The target is a PWI domain-containing protein from Pezizomycotina, possibly a single domain of it: MKSTKFPTEFNQKVDMQKVNLQVIKKWIANKISEILGSEDDVVIELCFNLIDGPRHPDIKSLQIQLTGFLDKDTGPFCKELWKLLLSAQSNPQGVPKELLEAKKLELMQEKVGIPS

The starting binder is a nanobody (VHH): EVQLVESGGGLVQPGGSLTLSCAASGSISSFLIMAWYRQAPGKKRELVAGITSDGNTVYMDSVKGRFTISRDNAKNSVYLQMNSLRAEDTAVYYCAARRSSGGGEKYWGQGTLVTVSS

Computed backbone of the complex, before any changes:
């Protein structure tokens, strides 16, 4: 068995019933496409199944399974994904704080950007 | 140069079964991902099922429990077992493969027509 060091936050549980999965899936699709340089719907769907199926996902197992596809980017991807899931379950709306701030900024930019 | 050749399409009644085959010109053990897509008239090509080199599978929701993807490295082939076929499964089915993740070269077959009609 290969020895893999995982971030300590991977030991924290995520309850997917507290998470807005639609928001997370959009982020996953965009991020995997950015890493791969193209939309790879098989890899994206694999990630969806690993996150969506269990109530308490095993992020260590997910990272191991994705390594063959995301290579050196797998660790950073999984760390960011887990950070978002931990954040989301602490928000009553089930949306990670990080994505709420990005959406708020986007809406503000749409109002200001119209002055062009 | 890698070639993928689909076979097994045809006309079948609703509730029937078909097995699609995809034969590769080289060893499929070198392909990280193999998949079946389909395209019905007037619709976008969509992923039906995928299988990774380590045997993980994915399926679109409408085919889960009815379709099974498998690969046989010894025969350099990938299969799609289609059971309980419905009219909405009518489409041209395409085999696809990639050797690596990312924007690497993706290989496509020519397609095989499946028609489900009473």
């Amino acid at each position: 068995m290969k020895s893999t060091k995982f971030p300590t936050e991977f030991n924290q549980k995520v309850d997917m019933q507290k998470v807005n999965l639609q928001v997370i899936k959009k982020w996953i699709a965009n991020k995997i496409s950015e890493i791969l340089g193209s939309e790879d719907d098989v890899v994206i769907e694999l990630c969806f199944n690993l996150i969506d199926g269990p109530r308490h996902p095993d992020i260590k197992s997910l990272q191991i399974q994705l390594t063959g596809f995301l290579d050196k980017d797998t660790g950073p991807f999984c760390k960011e994904l887990w950070k978002l899931l931990l954040s989301a379950q602490s928000n009553p709306q089930g949306v990670p704080k990080e994505l709420l701030e990005a959406k708020k900024l986007e809406l503000m930019q749409e109002k200001v950007g119209i002055p062009s | 140069e890698v070639q993928l050749v689909e076979s097994g399409g045809g006309l079948v009644q609703p509730g029937g079964s078909l097995t699609l085959s995809c034969a590769a010109s080289g060893s499929i053990s070198s392909f990280l991902i193999m998949a079946w897509y389909r395209q019905a008239p007037g619709k976008k090509r969509e992923l039906v099922a995928g299988i990774t080199s380590d045997g993980n599978t994915v399926y679109m929701d409408s085919v889960k429990g009815r379709f099974t993807i498998s690969r046989d490295n010894a025969k350099n082939s990938v299969y799609l077992q289609m059971n309980s076929l419905r009219a909405e499964d009518t489409a041209v089915y395409y085999c696809a493969a990639r050797r690596s993740s990312g924007g690497g070269e993706k290989y496509w077959g020519q397609g095989t027509l499946v028609t489900v009609s009473s």

The target site combines helical residues, including Leu36, Val42, Glu45, Leu46 and Gln65, with two loops, one carrying the acidic Asp40 and Asp41 and the other running from Gly68 through Phe69 to Lys72. Numbering is sequential along each chain and follows no antibody scheme. Every structure and binding outcome here is a prediction, with no experimental measurement behind it. Each variant is made from, and compared with, the best design so far, called the parent sequence.

Val58His changes a CDR2 valine that rests against the target's Val42, Glu45 and Leu46. The mutation is predicted to leave the nanobody a far poorer binder than the parent sequence. The variant cannot be placed reliably on the target, but a larger, polar ring probably suits this mostly hydrophobic patch badly.

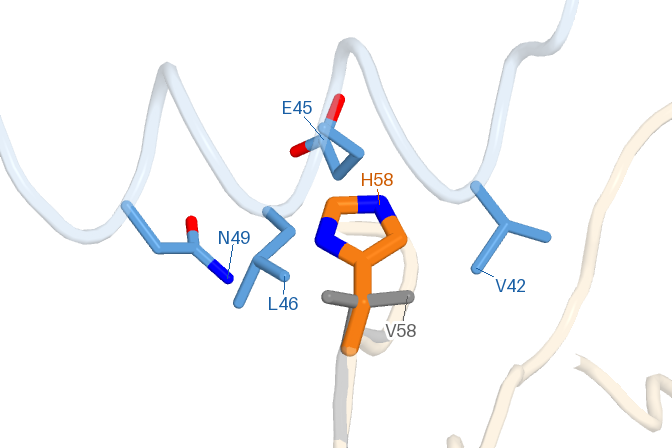
Val58His is laid onto the parent's pose near target Val42, Glu45 and Leu46, with the old side chain gray, the new one orange and target residues blue. Throughout, dashed lines are the polar contacts of just the one model drawn; the discussion ignores those that don't recur across predictions.

Ser101Lys replaces a CDR3 serine that touches target Phe69 and hydrogen-bonds to its backbone. Carrying lysine, the nanobody is expected to underperform the parent sequence in binding. Its position on the target is uncertain. A long, charged side chain may be unable to reproduce serine's short-range hydrogen bond.

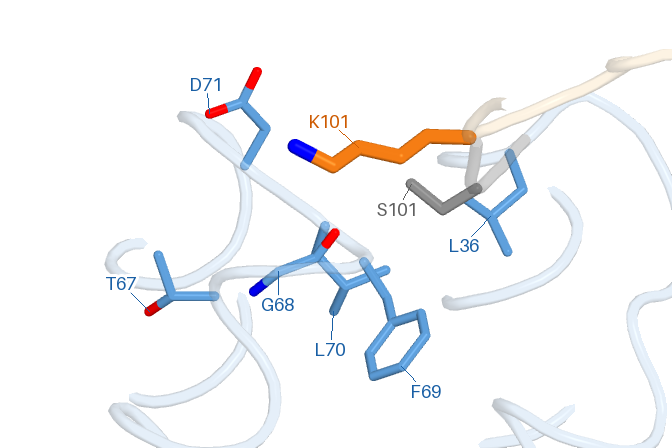
Ser101Lys is shown with target Leu36 and the stretch from Thr67 to Asp71.

In CDR1, Leu32Phe alters another residue lying against target Phe69. Predicted binding drops, and no dependable arrangement of the complex emerges. Pairing aromatic rings can be favorable, but it takes space and the right angle, which this position may not offer.

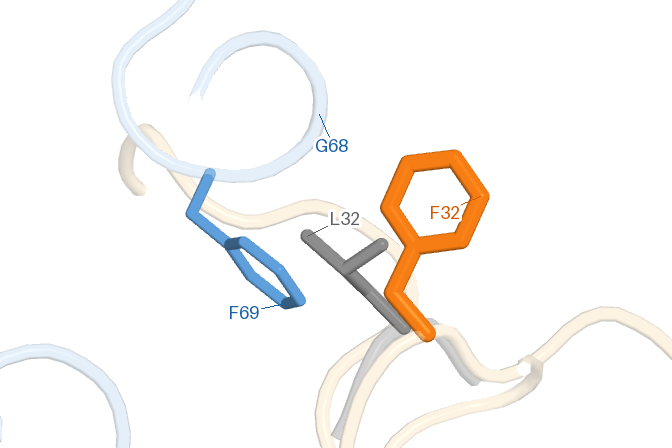
Leu32Phe appears beside target Gly68 and Phe69.

Thr52Gly and Asn56Phe come together in CDR2, where the threonine packs against target Phe69 and the asparagine only grazes target Leu46 and Gln65. The double mutant is predicted to bind more avidly, and it becomes the parent sequence. Gly52 makes little contact, while Phe56 lies against target Ile64 and Gln65. The nanobody shifts: its Ser53 hydrogen-bonds to the backbone of target Gly68, its Arg98 reaches target Leu36, and its Ser101 stops packing against target Phe69. Glycine may allow a closer approach while phenylalanine adds nonpolar contact, but this variant cannot separate their contributions.

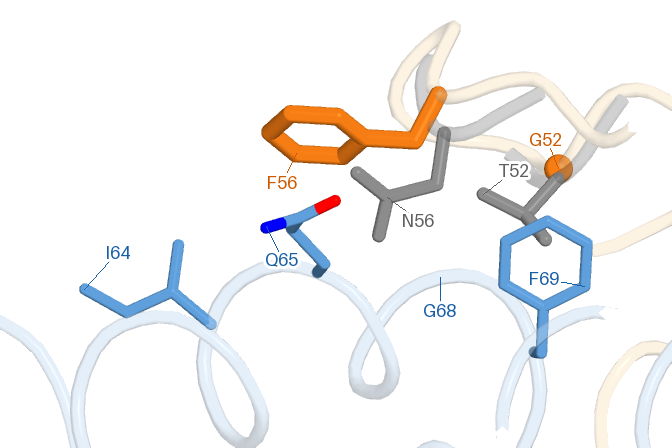
Thr52Gly and Asn56Phe are shown near target Ile64, Gln65, Gly68 and Phe69, with the old binder laid onto the new pose.

Ile33Val trims one carbon from a CDR1 side chain that contacts target Val42 and Phe69. Modelled binding places it above the parent sequence, so valine is carried forward. Val33 keeps only the Phe69 contact, and binder Arg98 gains a hydrogen bond to that residue's backbone. The smaller side chain may let the target loop settle more comfortably. There are apparent costs too: binder Tyr37 loses target Asp41, binder Phe56 loses target Ile64, and binder Asp61 approaches the like-charged target Glu45.

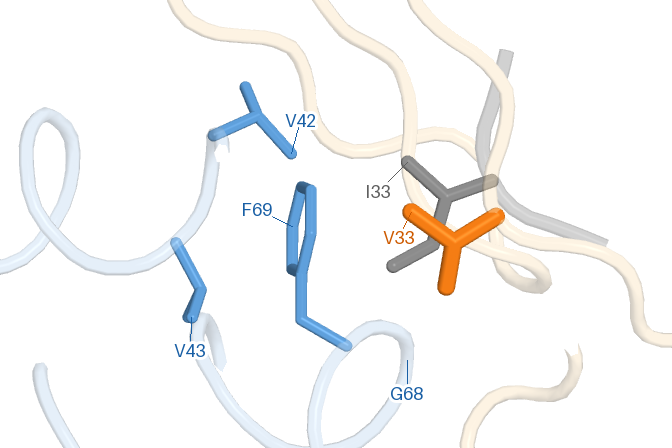
Ile33Val is drawn with target Val42, Val43, Gly68 and Phe69.

Phe56Ile exchanges the ring resting on target Gln65 for a branched aliphatic side chain. This is predicted to make a better binder, and the mutation joins the parent sequence. Ile56 touches both Gln65 and Phe69 of the target. Binder Val58 now reaches Phe69 too, and binder Ser100 forms a backbone-to-backbone hydrogen bond with target Asp71. The more compact residue seems to help the nanobody close around the target's ring.

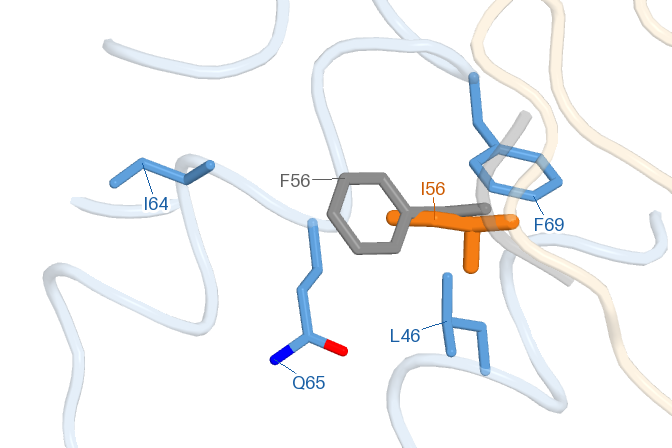
Phe56Ile appears among target Leu46, Ile64, Gln65 and Phe69.

Val33Met and Tyr59Met change a valine that contacts target Phe69 and a CDR2 tyrosine that brushes target Glu45 and Asn49. With both, the nanobody falls short of the parent sequence in predicted binding. Met33 reaches target Val42 as well as Phe69, Met59 has no consistent partner, and the bond from binder Ser100 to target Asp71 disappears. Crowding at position 33 is plausible, although either mutation could be responsible.

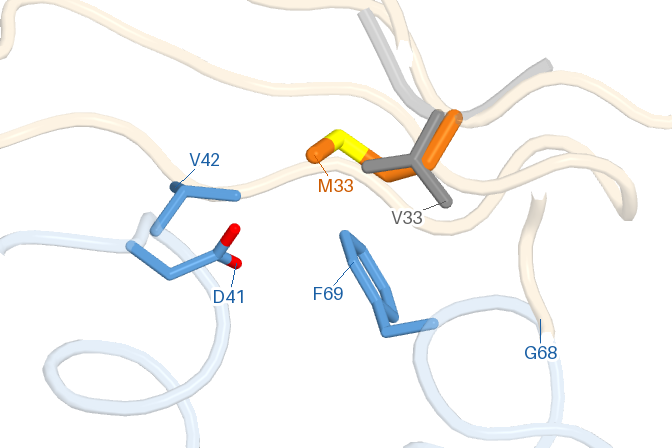
Val33Met is shown with target Asp41, Val42, Gly68 and Phe69.

Gly102Pro affects a CDR3 glycine in slight contact with target Lys72 and Asp73. Computed binding falls sharply. Proline still skims Lys72, but contacts rearrange elsewhere: binder Leu32 and Val33 gain packing, while binder Tyr37, Val58 and Met60 lose contacts with target Asp40, Phe69 and Glu45, respectively. Proline restricts the backbone, so it may force a CDR3 shape that disturbs the wider interface.

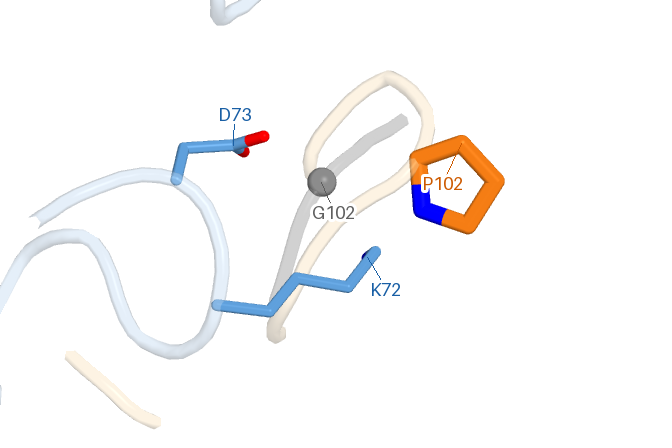
Gly102Pro sits beside target Lys72 and Asp73.

Gly52Thr restores the starting residue where glycine lightly touches target Gly68 and Phe69. This mutant is expected to bind far less avidly than the parent sequence, and it has no reliable placement. Because position 52 changes alone, the comparison supports a role for glycine itself in the current parent, probably in leaving room for the target loop.

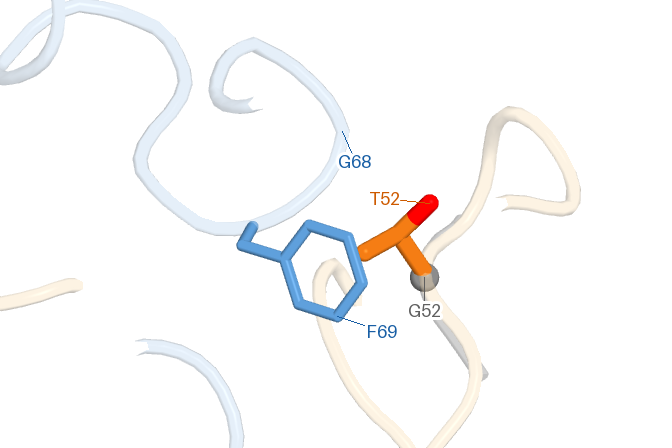
Gly52Thr is laid onto the parent's pose next to target Gly68 and Phe69.

Gly52Asn puts an amide at that same spot, where glycine just meets the target loop. Predicted binding places it below the parent sequence. Asn52 packs against target Gly68 and Phe69 and hydrogen-bonds to the Gly68 backbone. However, binder Ser53 loses its own bonds to Gly68, and binder Ile56 leaves target Gln65. The new contacts appear to compensate only partly for those they displace.

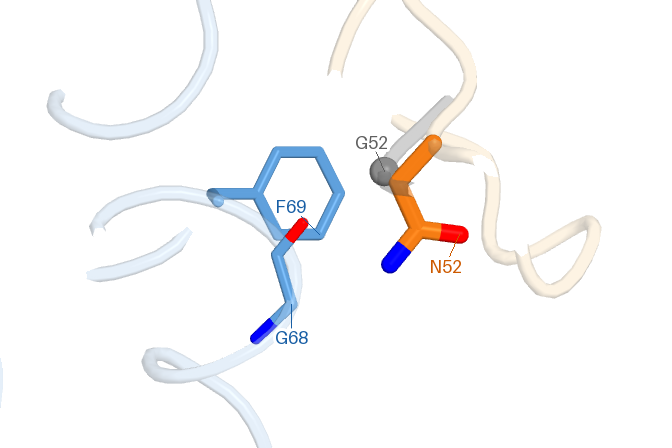
Gly52Asn is drawn beside target Gly68 and Phe69.

Ile56Glu and Ser100Leu alter two loops at once. The isoleucine lies against target Gln65 and Phe69, while the serine touches Phe69 and bonds through its backbone to target Asp71. The pair is predicted to leave a much poorer binder, with no trustworthy pose. A charge beside the aromatic ring could be costly, as could extra bulk in CDR3, and the two effects cannot be told apart.

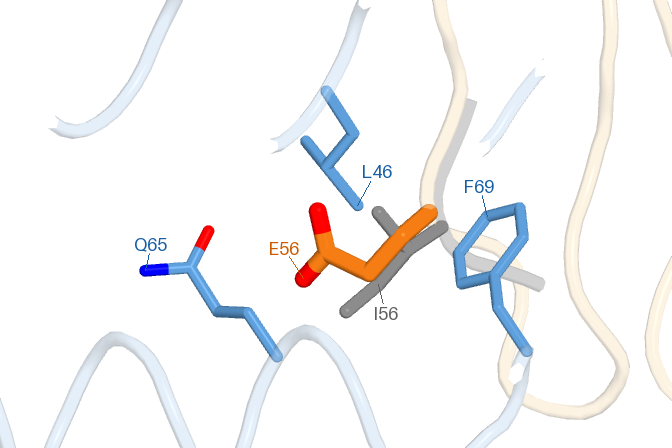
Ile56Glu is laid onto the parent's pose near target Leu46, Gln65 and Phe69.

Asp54Gly removes a CDR2 side chain at a position that packs against target Gly68. The resulting nanobody underperforms the parent sequence in modelled binding. Gly54 hardly reaches Gly68, binder Ser53 loses a hydrogen bond there, and binder Arg98 loses its salt bridge to target Asp41, although binder Leu32 gains contacts. Aspartate may help hold this part of CDR2 in shape.

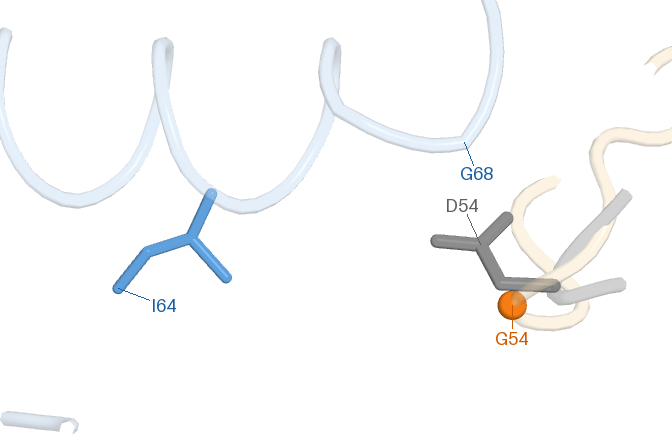
Asp54Gly appears with target Ile64 and Gly68.

Ile56Val shortens the side chain that spans target Gln65 and Phe69. Predicted binding holds about steady, and the parent sequence keeps isoleucine. Valine gives up Gln65 but retains Phe69, suggesting that compact hydrophobic contact with the ring is what matters most here.

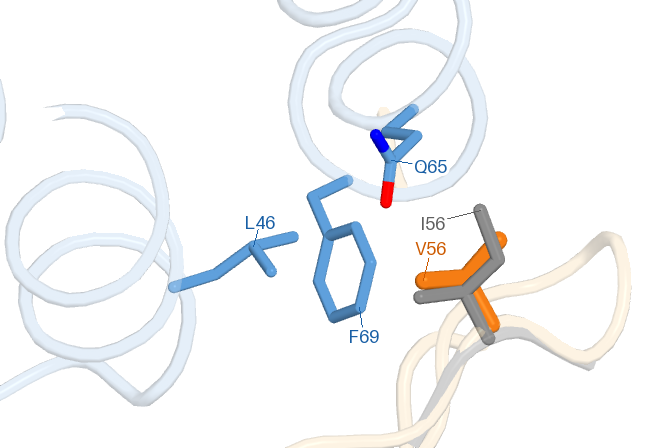
Ile56Val is shown among target Leu46, Gln65 and Phe69.

Gly50Met adds a long side chain to CDR2 where glycine only grazes target Val42. The mutant is expected to bind much more weakly than the parent sequence. No convincing complex is obtained, so its contacts are unknown. A sparsely contacting glycine need not mark a cavity, and there may simply be no room for methionine.

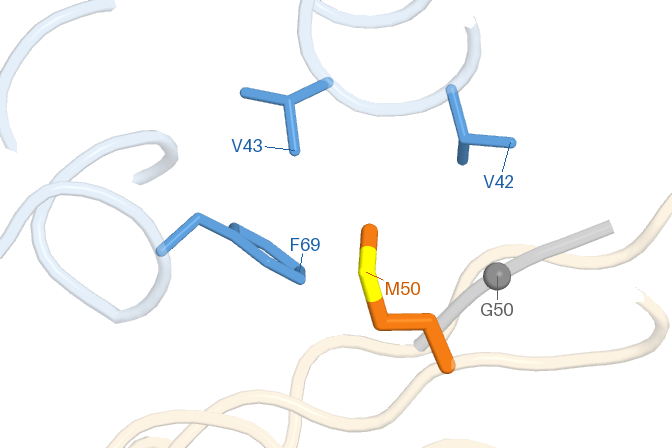
Gly50Met is drawn with target Val42, Val43 and Phe69.

Arg98Leu replaces a CDR3 arginine that leans on target Leu36, forms a salt bridge with target Asp41 and hydrogen-bonds to the backbone of target Phe69. Computed binding puts it far below the parent sequence, and its placement is unresolved. Leucine offers neither a charge nor a side-chain hydrogen bond donor, so it probably cannot link the two target loops as arginine does.

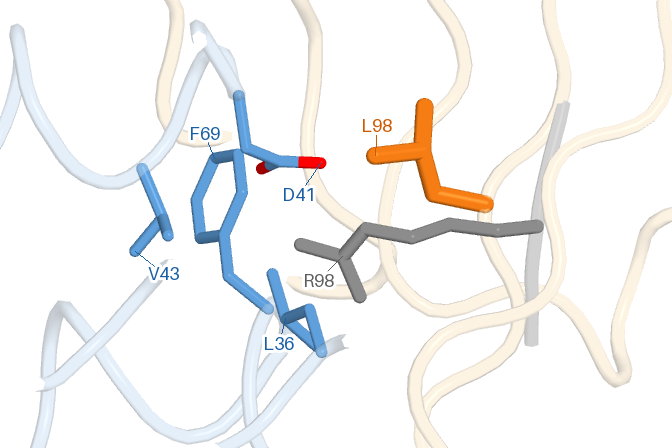
Arg98Leu is laid onto the parent's pose near target Leu36, Asp41, Val43 and Phe69.

Gly52Leu introduces a hydrophobic side chain where glycine skims target Gly68 and Phe69. It is predicted to make a far poorer binder, with no settled position on the target. Threonine, asparagine and leucine differ in chemistry yet all trail glycine, which points to limited space or a backbone shape that favors glycine. Asparagine's hydrogen bond may explain its milder penalty.

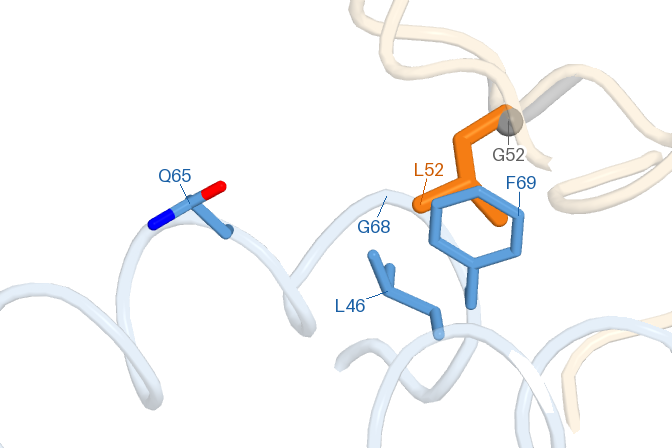
Gly52Leu is laid onto the parent's pose beside target Leu46, Gln65, Gly68 and Phe69.

Val33Thr swaps a methyl group for a hydroxyl in a side chain resting on target Phe69. This nanobody trails the parent sequence by a wide margin in predicted binding. Thr33 touches target Val42 and Phe69, while binder Val58 loses Phe69 and binder Tyr37 loses its bond to target Asp40. Since the size scarcely changes, the likely cost is a polar group in hydrophobic surroundings.

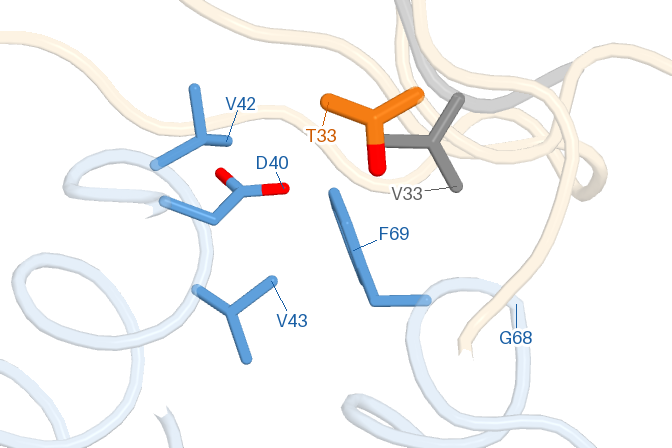
Val33Thr appears with target Asp40, Val42, Val43, Gly68 and Phe69.

Asp54Ser puts a small, neutral side chain in place of the aspartate lying against target Gly68. Modelled binding drops. Serine makes only slight contact there, binder Tyr37 loses its bond to target Asp40, and binder Val58 leaves target Val42. Glycine and serine both fall short, suggesting that aspartate's reach or charge is useful, though the contacts do not say which.

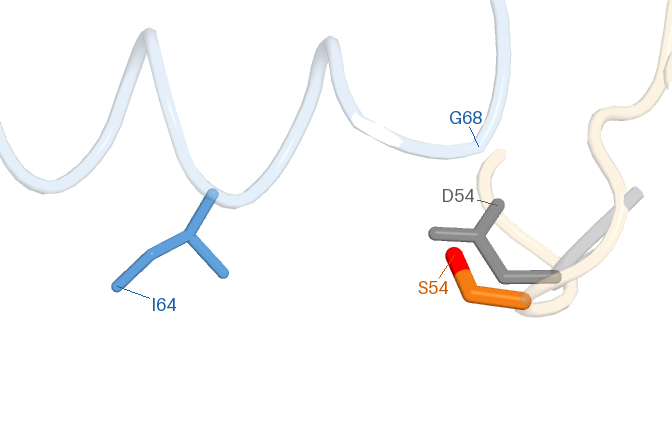
Asp54Ser is shown beside target Ile64 and Gly68.

The best design overall carries Ile33Val, Thr52Gly and Asn56Ile, and is predicted to bind far better than the starting nanobody, with a confidently modelled interface. Its sequence is: EVQLVESGGGLVQPGGSLTLSCAASGSISSFLVMAWYRQAPGKKRELVAGIGSDGITVYMDSVKGRFTISRDNAKNSVYLQMNSLRAEDTAVYYCAARRSSGGGEKYWGQGTLVTVSS

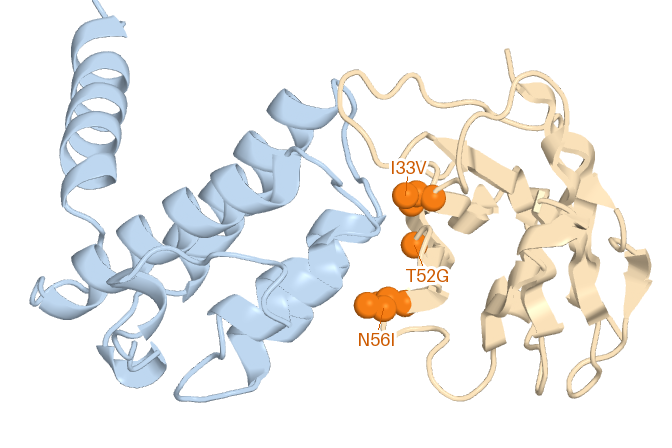
The whole final complex shows the target in pale blue and the binder in pale orange, with side chains that differ from the start as orange spheres.

The predictions favor a binder that surrounds target Phe69 with compact hydrophobic side chains. That means valine at binder position 33, isoleucine or valine at 56, and valine at 58, which also covers target Val42, Glu45 and Leu46. They favor glycine at binder positions 50 and 52, apparently to allow a close approach, with binder Ser53 hydrogen-bonding to target Gly68 and binder Asp54 packing against it.

Around this center, the preferred contacts are largely polar. Binder Arg98 links target Asp41 to the Phe69 backbone. The modelled interface also pairs binder Lys106 with target Asp41, binder Tyr37 with the backbone of target Asp40, and binder Ser100 with the backbone of target Asp71, although no variant tests these individually. On the binder, the predictions argue against added bulk at 32, 50, 52 or 101, polar side chains at 33 or 58, proline at 102, and giving up Asp54 or Arg98. At this site, a close fit appears to count for more than a larger side chain.